# Side-chain swaps in a minibinder against an archaeal peptidylprolyl isomerase

The target was a peptidylprolyl isomerase from Archaea.

Target sequence: MAVMNTTLGTILLELYEDKMPNTSANFIRLANDGFYNGLVFHRVIDDFMIQGGGYYPNGTEKISPYGPIDLEINPDVHHLDGTIGMARTSDPDSATSQFFIDDGAQRFLEPGGSDPNGYAAFGRVVKGIDVVRAIAQVETMTKYGVMEDWPIDDIIIESITIIHSS

Starting binder: MSAKEKFEILAGKLRSGEGITFDEVLDVLLNADLEADQNRELRKLARGKLSEKQKTIVRVIKIYFFMKDEGLEVTKEKMKNIKKLVEQ

All structures and outcomes described here were predicted computationally, and none was measured.

## Step 1: F66W/N81R

In the starting binder, Phe66 on helix 4 lay against the target's Phe48, Phe108, Leu109 and Tyr119, and Asn81 on helix 5 hydrogen-bonded to the backbone of target Gly112. In the predictions, F66W/N81R appeared to improve binding greatly, and the variant became the template for further swaps.

Trp66 kept those partners and added target Ser114, while Arg81 retained the backbone bond. The binder's Ile82 and Leu85 also reached target Phe108 and Arg107, respectively. The larger indole may have filled the hydrophobic patch better, although neither swap was tested alone.

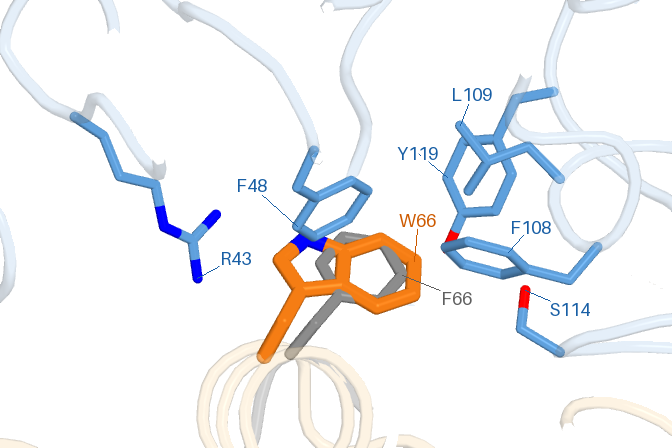
F66W, with the old side chain in gray and the new in orange, among target residues in blue, including Phe48, Phe108, Leu109 and Tyr119. Each close-up shows one of several predicted models, with close polar atoms joined by dashes; only those that persist from model to model count as bonds in the text.

## Step 2: R47E/K78Y

Arg47 on binder helix 3 formed a salt bridge with target Asp149, and Lys78 on helix 5 bonded to the backbone of target Ser114. The R47E/K78Y variant was predicted to bind far worse than the template and was dropped.

The binder shifted, and Glu47 bonded to target Thr142 but sat near the acidic Glu148 and Asp149. Tyr78 touched target Gly113 and Ser114 without the hydrogen bond. Charge repulsion and the lost bond probably both contributed.

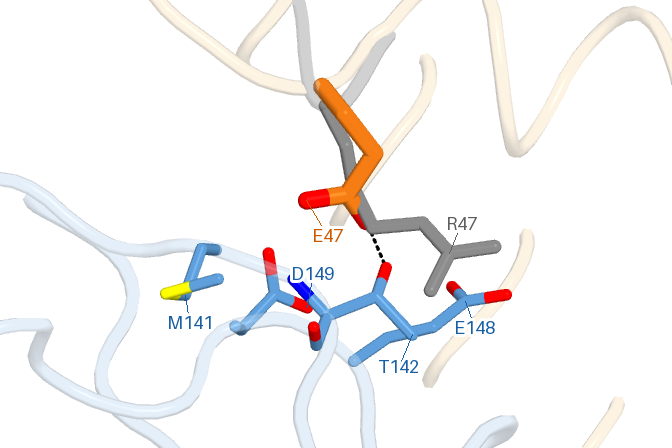
R47E near target Thr142, Glu148 and Asp149, with the old binder superimposed on the new pose.

## Step 3: K62I/M67N

On binder helix 4, Lys62 rested on target Ile45 and bonded to the backbone of Asp46, while Met67 touched target Ser114. Carrying K62I/M67N, the binder was expected to engage the target much less readily, so the template stood.

In a shifted pose, Ile62 still met Ile45, but its side chain could not donate a hydrogen bond, and Asn67 had no stable partner. Either loss could have loosened helix 4.

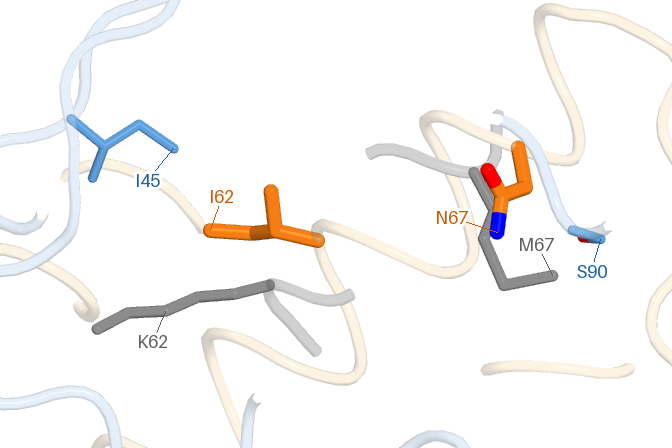
K62I/M67N with target Ile45 and Ser90, the old binder overlaid on the new pose.

## Step 4: K62E/D69E

Binder Lys62 contacted target Ile45 and Asp46, and Asp69, further along helix 4, paired with target Arg43 close to Asp149. The K62E/D69E change sharply decreased the binder's computed affinity and was not kept.

Glu62 lost the backbone bond to Asp46. Glu69 kept the salt bridge but now lay near target Glu148 as well as Asp149. This acidic surface plausibly disfavored both carboxylates.

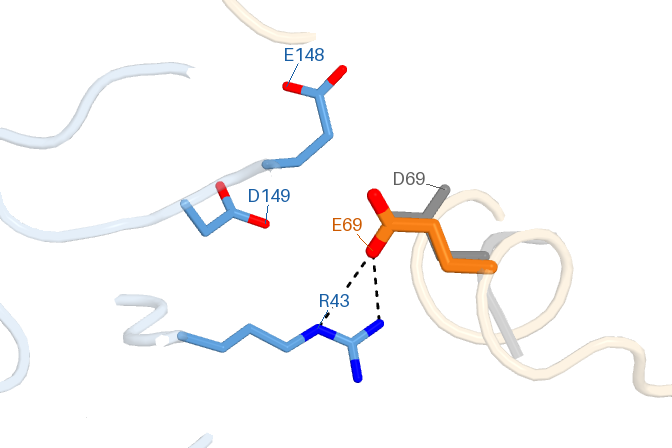
D69E beside target Arg43, Glu148 and Asp149.

## Step 5: R59K/I82Q

Arg59 on binder helix 4 bonded to target Gln106 and the backbones of Asp47 and Ala105. Ile82 on helix 5 leaned on target Phe108 and Ser114. As modelled, R59K/I82Q appeared to impair binding, leaving the template unchanged.

Lys59 lost Ala105 but gained a salt bridge to Asp47. Gln82 no longer touched Phe108, and binder Lys78 released Ser114. Poorer hydrophobic packing by helix 5 was one possible cause.

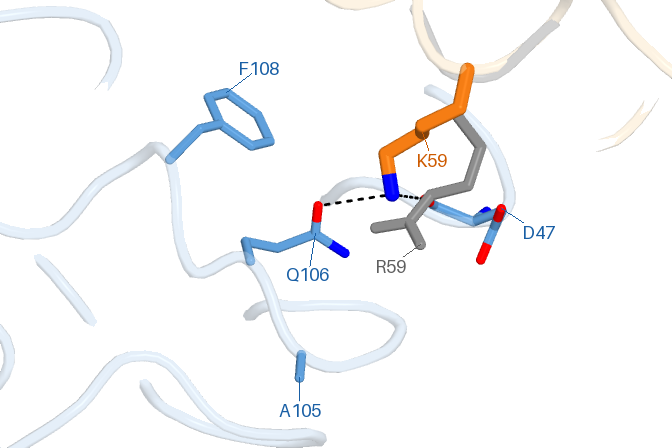
R59K with target Asp47, Ala105, Gln106 and Phe108.

## Step 6: L50F/K55R

Neither Leu50, in a binder loop, nor Lys55, on helix 4, made lasting contact with the target. The L50F/K55R variant was predicted to bind better and became the template.

Arg55 lay against target Asp47 and formed a salt bridge with it, while binder Arg47 gained contacts with target Val44 and Thr140. The added charge pair was the likeliest explanation. Phe50 found no steady partner, though an indirect contribution remained possible.

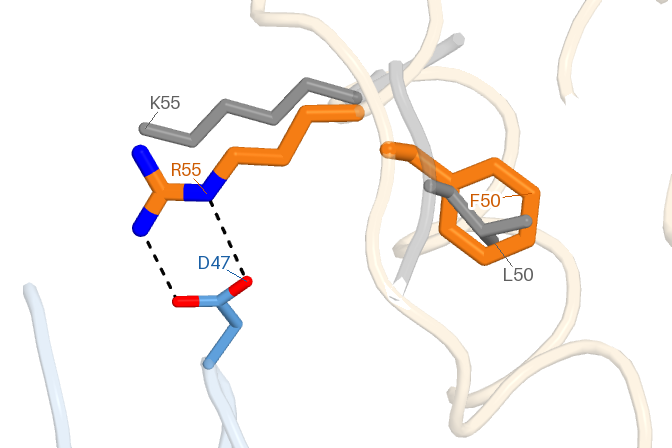
L50F/K55R shown with target Asp47.

## Step 7: W66K/R81K

Binder Trp66 occupied the patch around target Phe48 and Phe108, and Arg81 bonded to target Gly112. With W66K/R81K, the binder was predicted to bind far less readily, and the swaps were discarded.

The variant could not be placed reliably, so its contacts were unknown. Burying a charged lysine in place of the indole would probably have been costly.

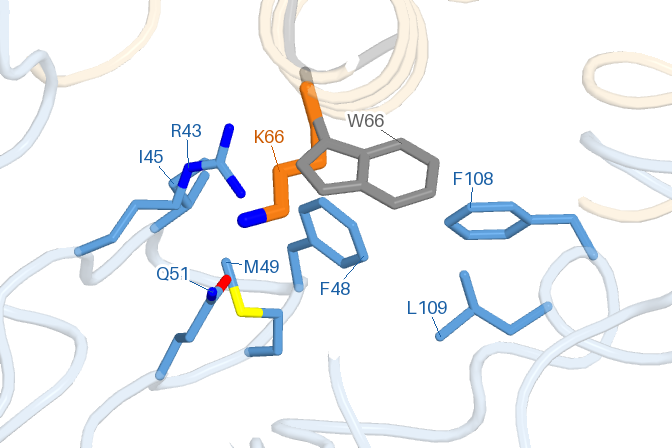
W66K laid onto the earlier design's pose, near target Phe48, Phe108 and Leu109.

## Step 8: R59K/K84E

Binder Arg59 bonded to target Asp47, Ala105 and Gln106, whereas Lys84 on helix 5 had no regular partner. The R59K/K84E change left predicted affinity essentially unaltered, and the template was retained.

Lys59 held Asp47 and Gln106 but not Ala105, and binder Arg81 lost its bond to target Gly112. Both missing bonds therefore seemed dispensable.

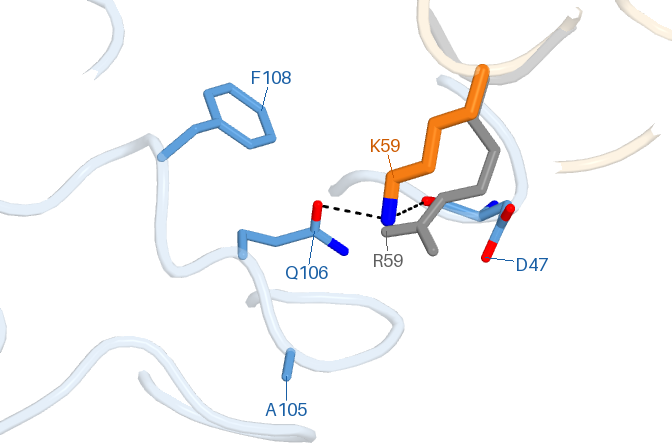
R59K among target Asp47, Ala105, Gln106 and Phe108.

## Step 9: M67F/E70N

On binder helix 4, Met67 touched target Ser114 and Glu70 formed a salt bridge with target Arg43. M67F/E70N appeared to impair modelled binding severely and was not carried forward.

Asn70 offered Arg43 only a hydrogen bond, and binder Asp69 lost its bridge too. Phe67 contacted target Phe108 and Ser114, both of which binder Trp66 gave up. Lost charge pairing, crowding of the tryptophan, or both may have been responsible.

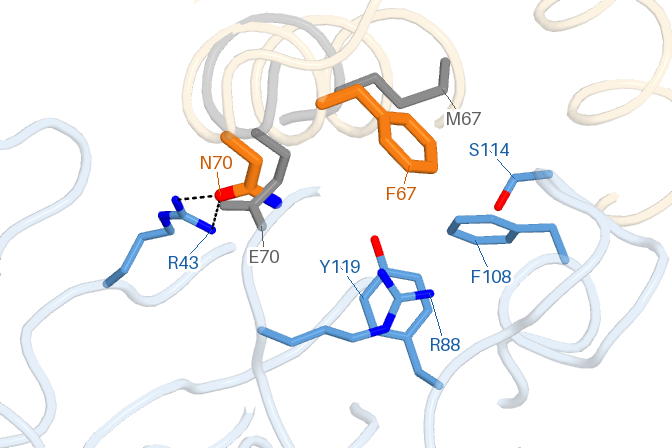
M67F/E70N with target Arg43, Arg88, Phe108, Ser114 and Tyr119.

## Step 10: D23E/R59K

Asp23 on binder helix 2 made no stable target contact, while Arg59 engaged target Asp47, Ala105 and Gln106. The D23E/R59K variant was computed to bind about as well as the template, which stayed in place.

Glu23 gained no partner, and Lys59 again lost only Ala105. This repeated tolerance of lysine suggested that I82Q had caused the decline in step 5.

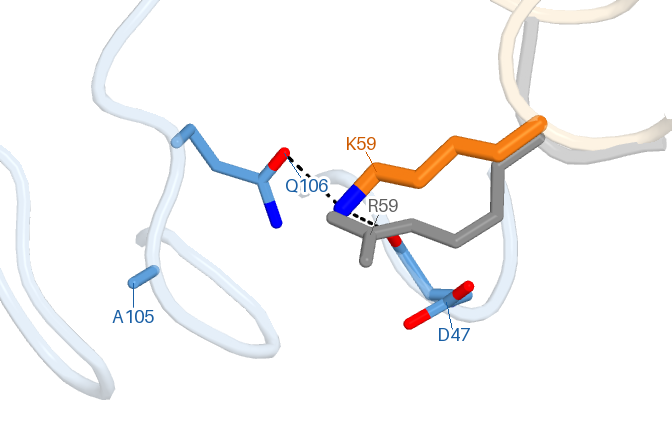
R59K beside target Asp47, Ala105 and Gln106.

## Step 11: R43K/K62L

The binder's own Arg43, on helix 3, rested against target Glu148, and Lys62 met target Ile45 and Asp46. Bearing R43K/K62L, the binder was expected to bind much less readily, and the pair was rejected.

Lys43 formed salt bridges with target Glu148 and Asp149, but Leu62 only grazed Ile45 and Asp46. The new charge pairs apparently could not offset the missing backbone bond.

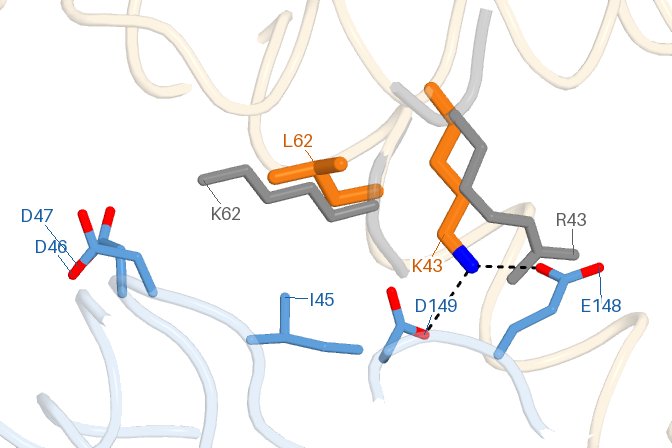
R43K/K62L with target Ile45, Asp46, Glu148 and Asp149.

## Step 12: K62N/M67S

In the template, Lys62 reached across target Ile45 to the Asp46 backbone, and Met67 lay on target Ser114. The K62N/M67S change greatly decreased predicted affinity and was set aside.

Asn62 kept only Ile45, Ser67 made no persistent contact, and binder Trp66 lost Ser114. Asparagine can donate hydrogen bonds, but was perhaps too short to replace lysine here.

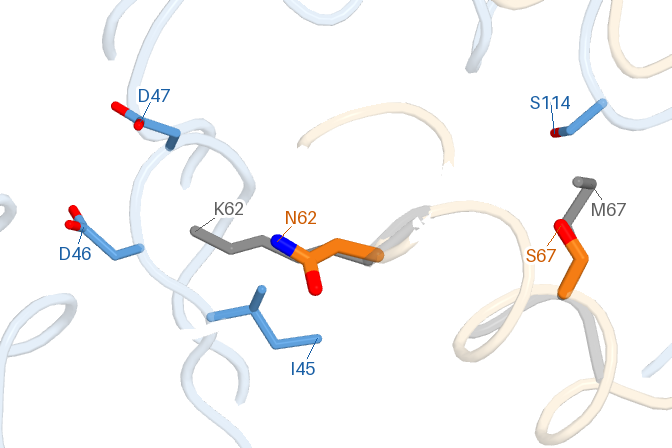
K62N/M67S near target Ile45, Asp46, Asp47 and Ser114.

## Step 13: R55E/L85F

Binder Arg55 paired with target Asp47, and Leu85 on helix 5 sat against target Phe108. In the predictions, R55E/L85F appeared to weaken binding drastically, so the template was kept.

No dependable bound structure emerged. Glu55 may have been repelled by Asp47, and Phe85 may have been too bulky, but no contacts were available to support either idea.

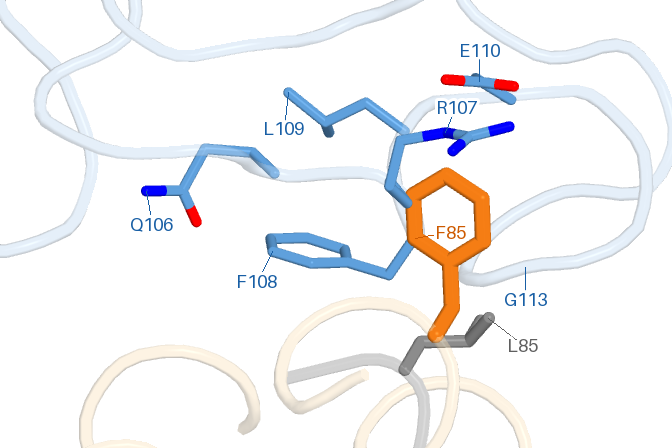
L85F superimposed on the earlier design's pose, beside target Arg107, Phe108 and Leu109.

## Step 14: M67V/L85V

The binder's Met67 and Leu85 touched target Ser114 and Phe108, respectively. The M67V/L85V variant was predicted to bind far worse and was not adopted.

Val85 contacted target Arg107 and Phe108, but Val67 scarcely reached Ser114, which binder Trp66 and Ile82 also lost. Valine is short and a relatively poor helix former, and either property might have disturbed packing against this loop.

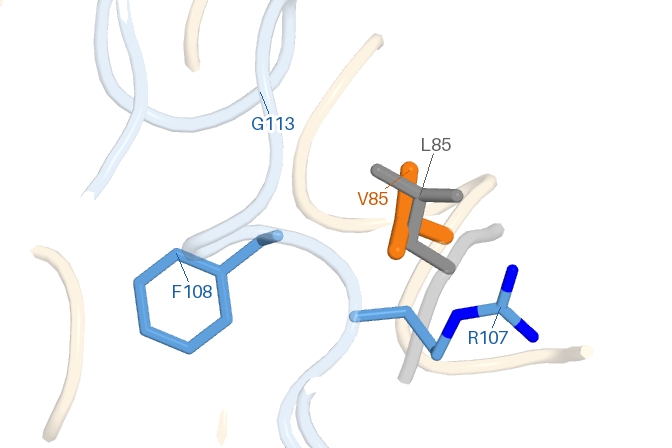
L85V with target Arg107, Phe108 and Gly113.

## Step 15: R43H/W66H

Binder Arg43 lay against target Glu148, and Trp66 spanned target Phe48, Phe108, Leu109, Ser114 and Tyr119. The R43H/W66H change strongly reduced the binder's computed affinity, and the template stood.

His43 kept Glu148 and added a hydrogen bond to it, whereas His66 retained only Phe48. Binder Arg47 also lost target Val44 and Thr140. The smaller, more polar ring at position 66 probably left the hydrophobic patch underfilled.

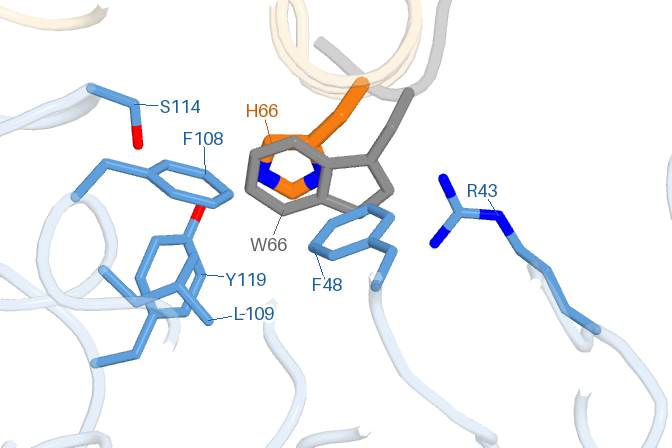
W66H among target Phe48, Phe108, Leu109, Ser114 and Tyr119.

## Final design: L50F/K55R/F66W/N81R

The best design combined the swaps of steps 1 and 6 and was predicted to bind far better than the starting binder.

Final binder: MSAKEKFEILAGKLRSGEGITFDEVLDVLLNADLEADQNRELRKLARGKFSEKQRTIVRVIKIYFWMKDEGLEVTKEKMKRIKKLVEQ

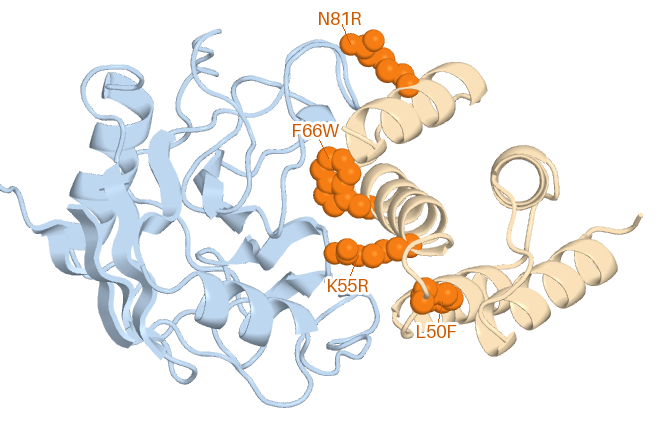
The final complex, with the target in pale blue, the binder in pale orange and the L50F/K55R/F66W/N81R side chains as orange spheres.

Because swaps came in pairs, preferences at single positions remained inferences. The predictions favored a large aromatic residue at binder position 66, with tryptophan covering target Phe48, Phe108, Leu109 and Tyr119. Around it, the binder's nonpolar Ile63, Met67, Ile82 and Leu85 lined the surface formed by target Phe108 and Ser114.

They also favored complementary charges: binder Arg47 facing target Asp149, Arg55 facing target Asp47, and acids at binder positions 69 and 70 facing target Arg43. Position 59 accepted arginine or lysine, but every variant that replaced binder Lys62 lost its bond to the target's Asp46 backbone and fared far worse. The predictions disfavored new carboxylates near the target's acidic loops, lysine or histidine at position 66, a polar residue at 82, and shorter or bulkier replacements for Met67.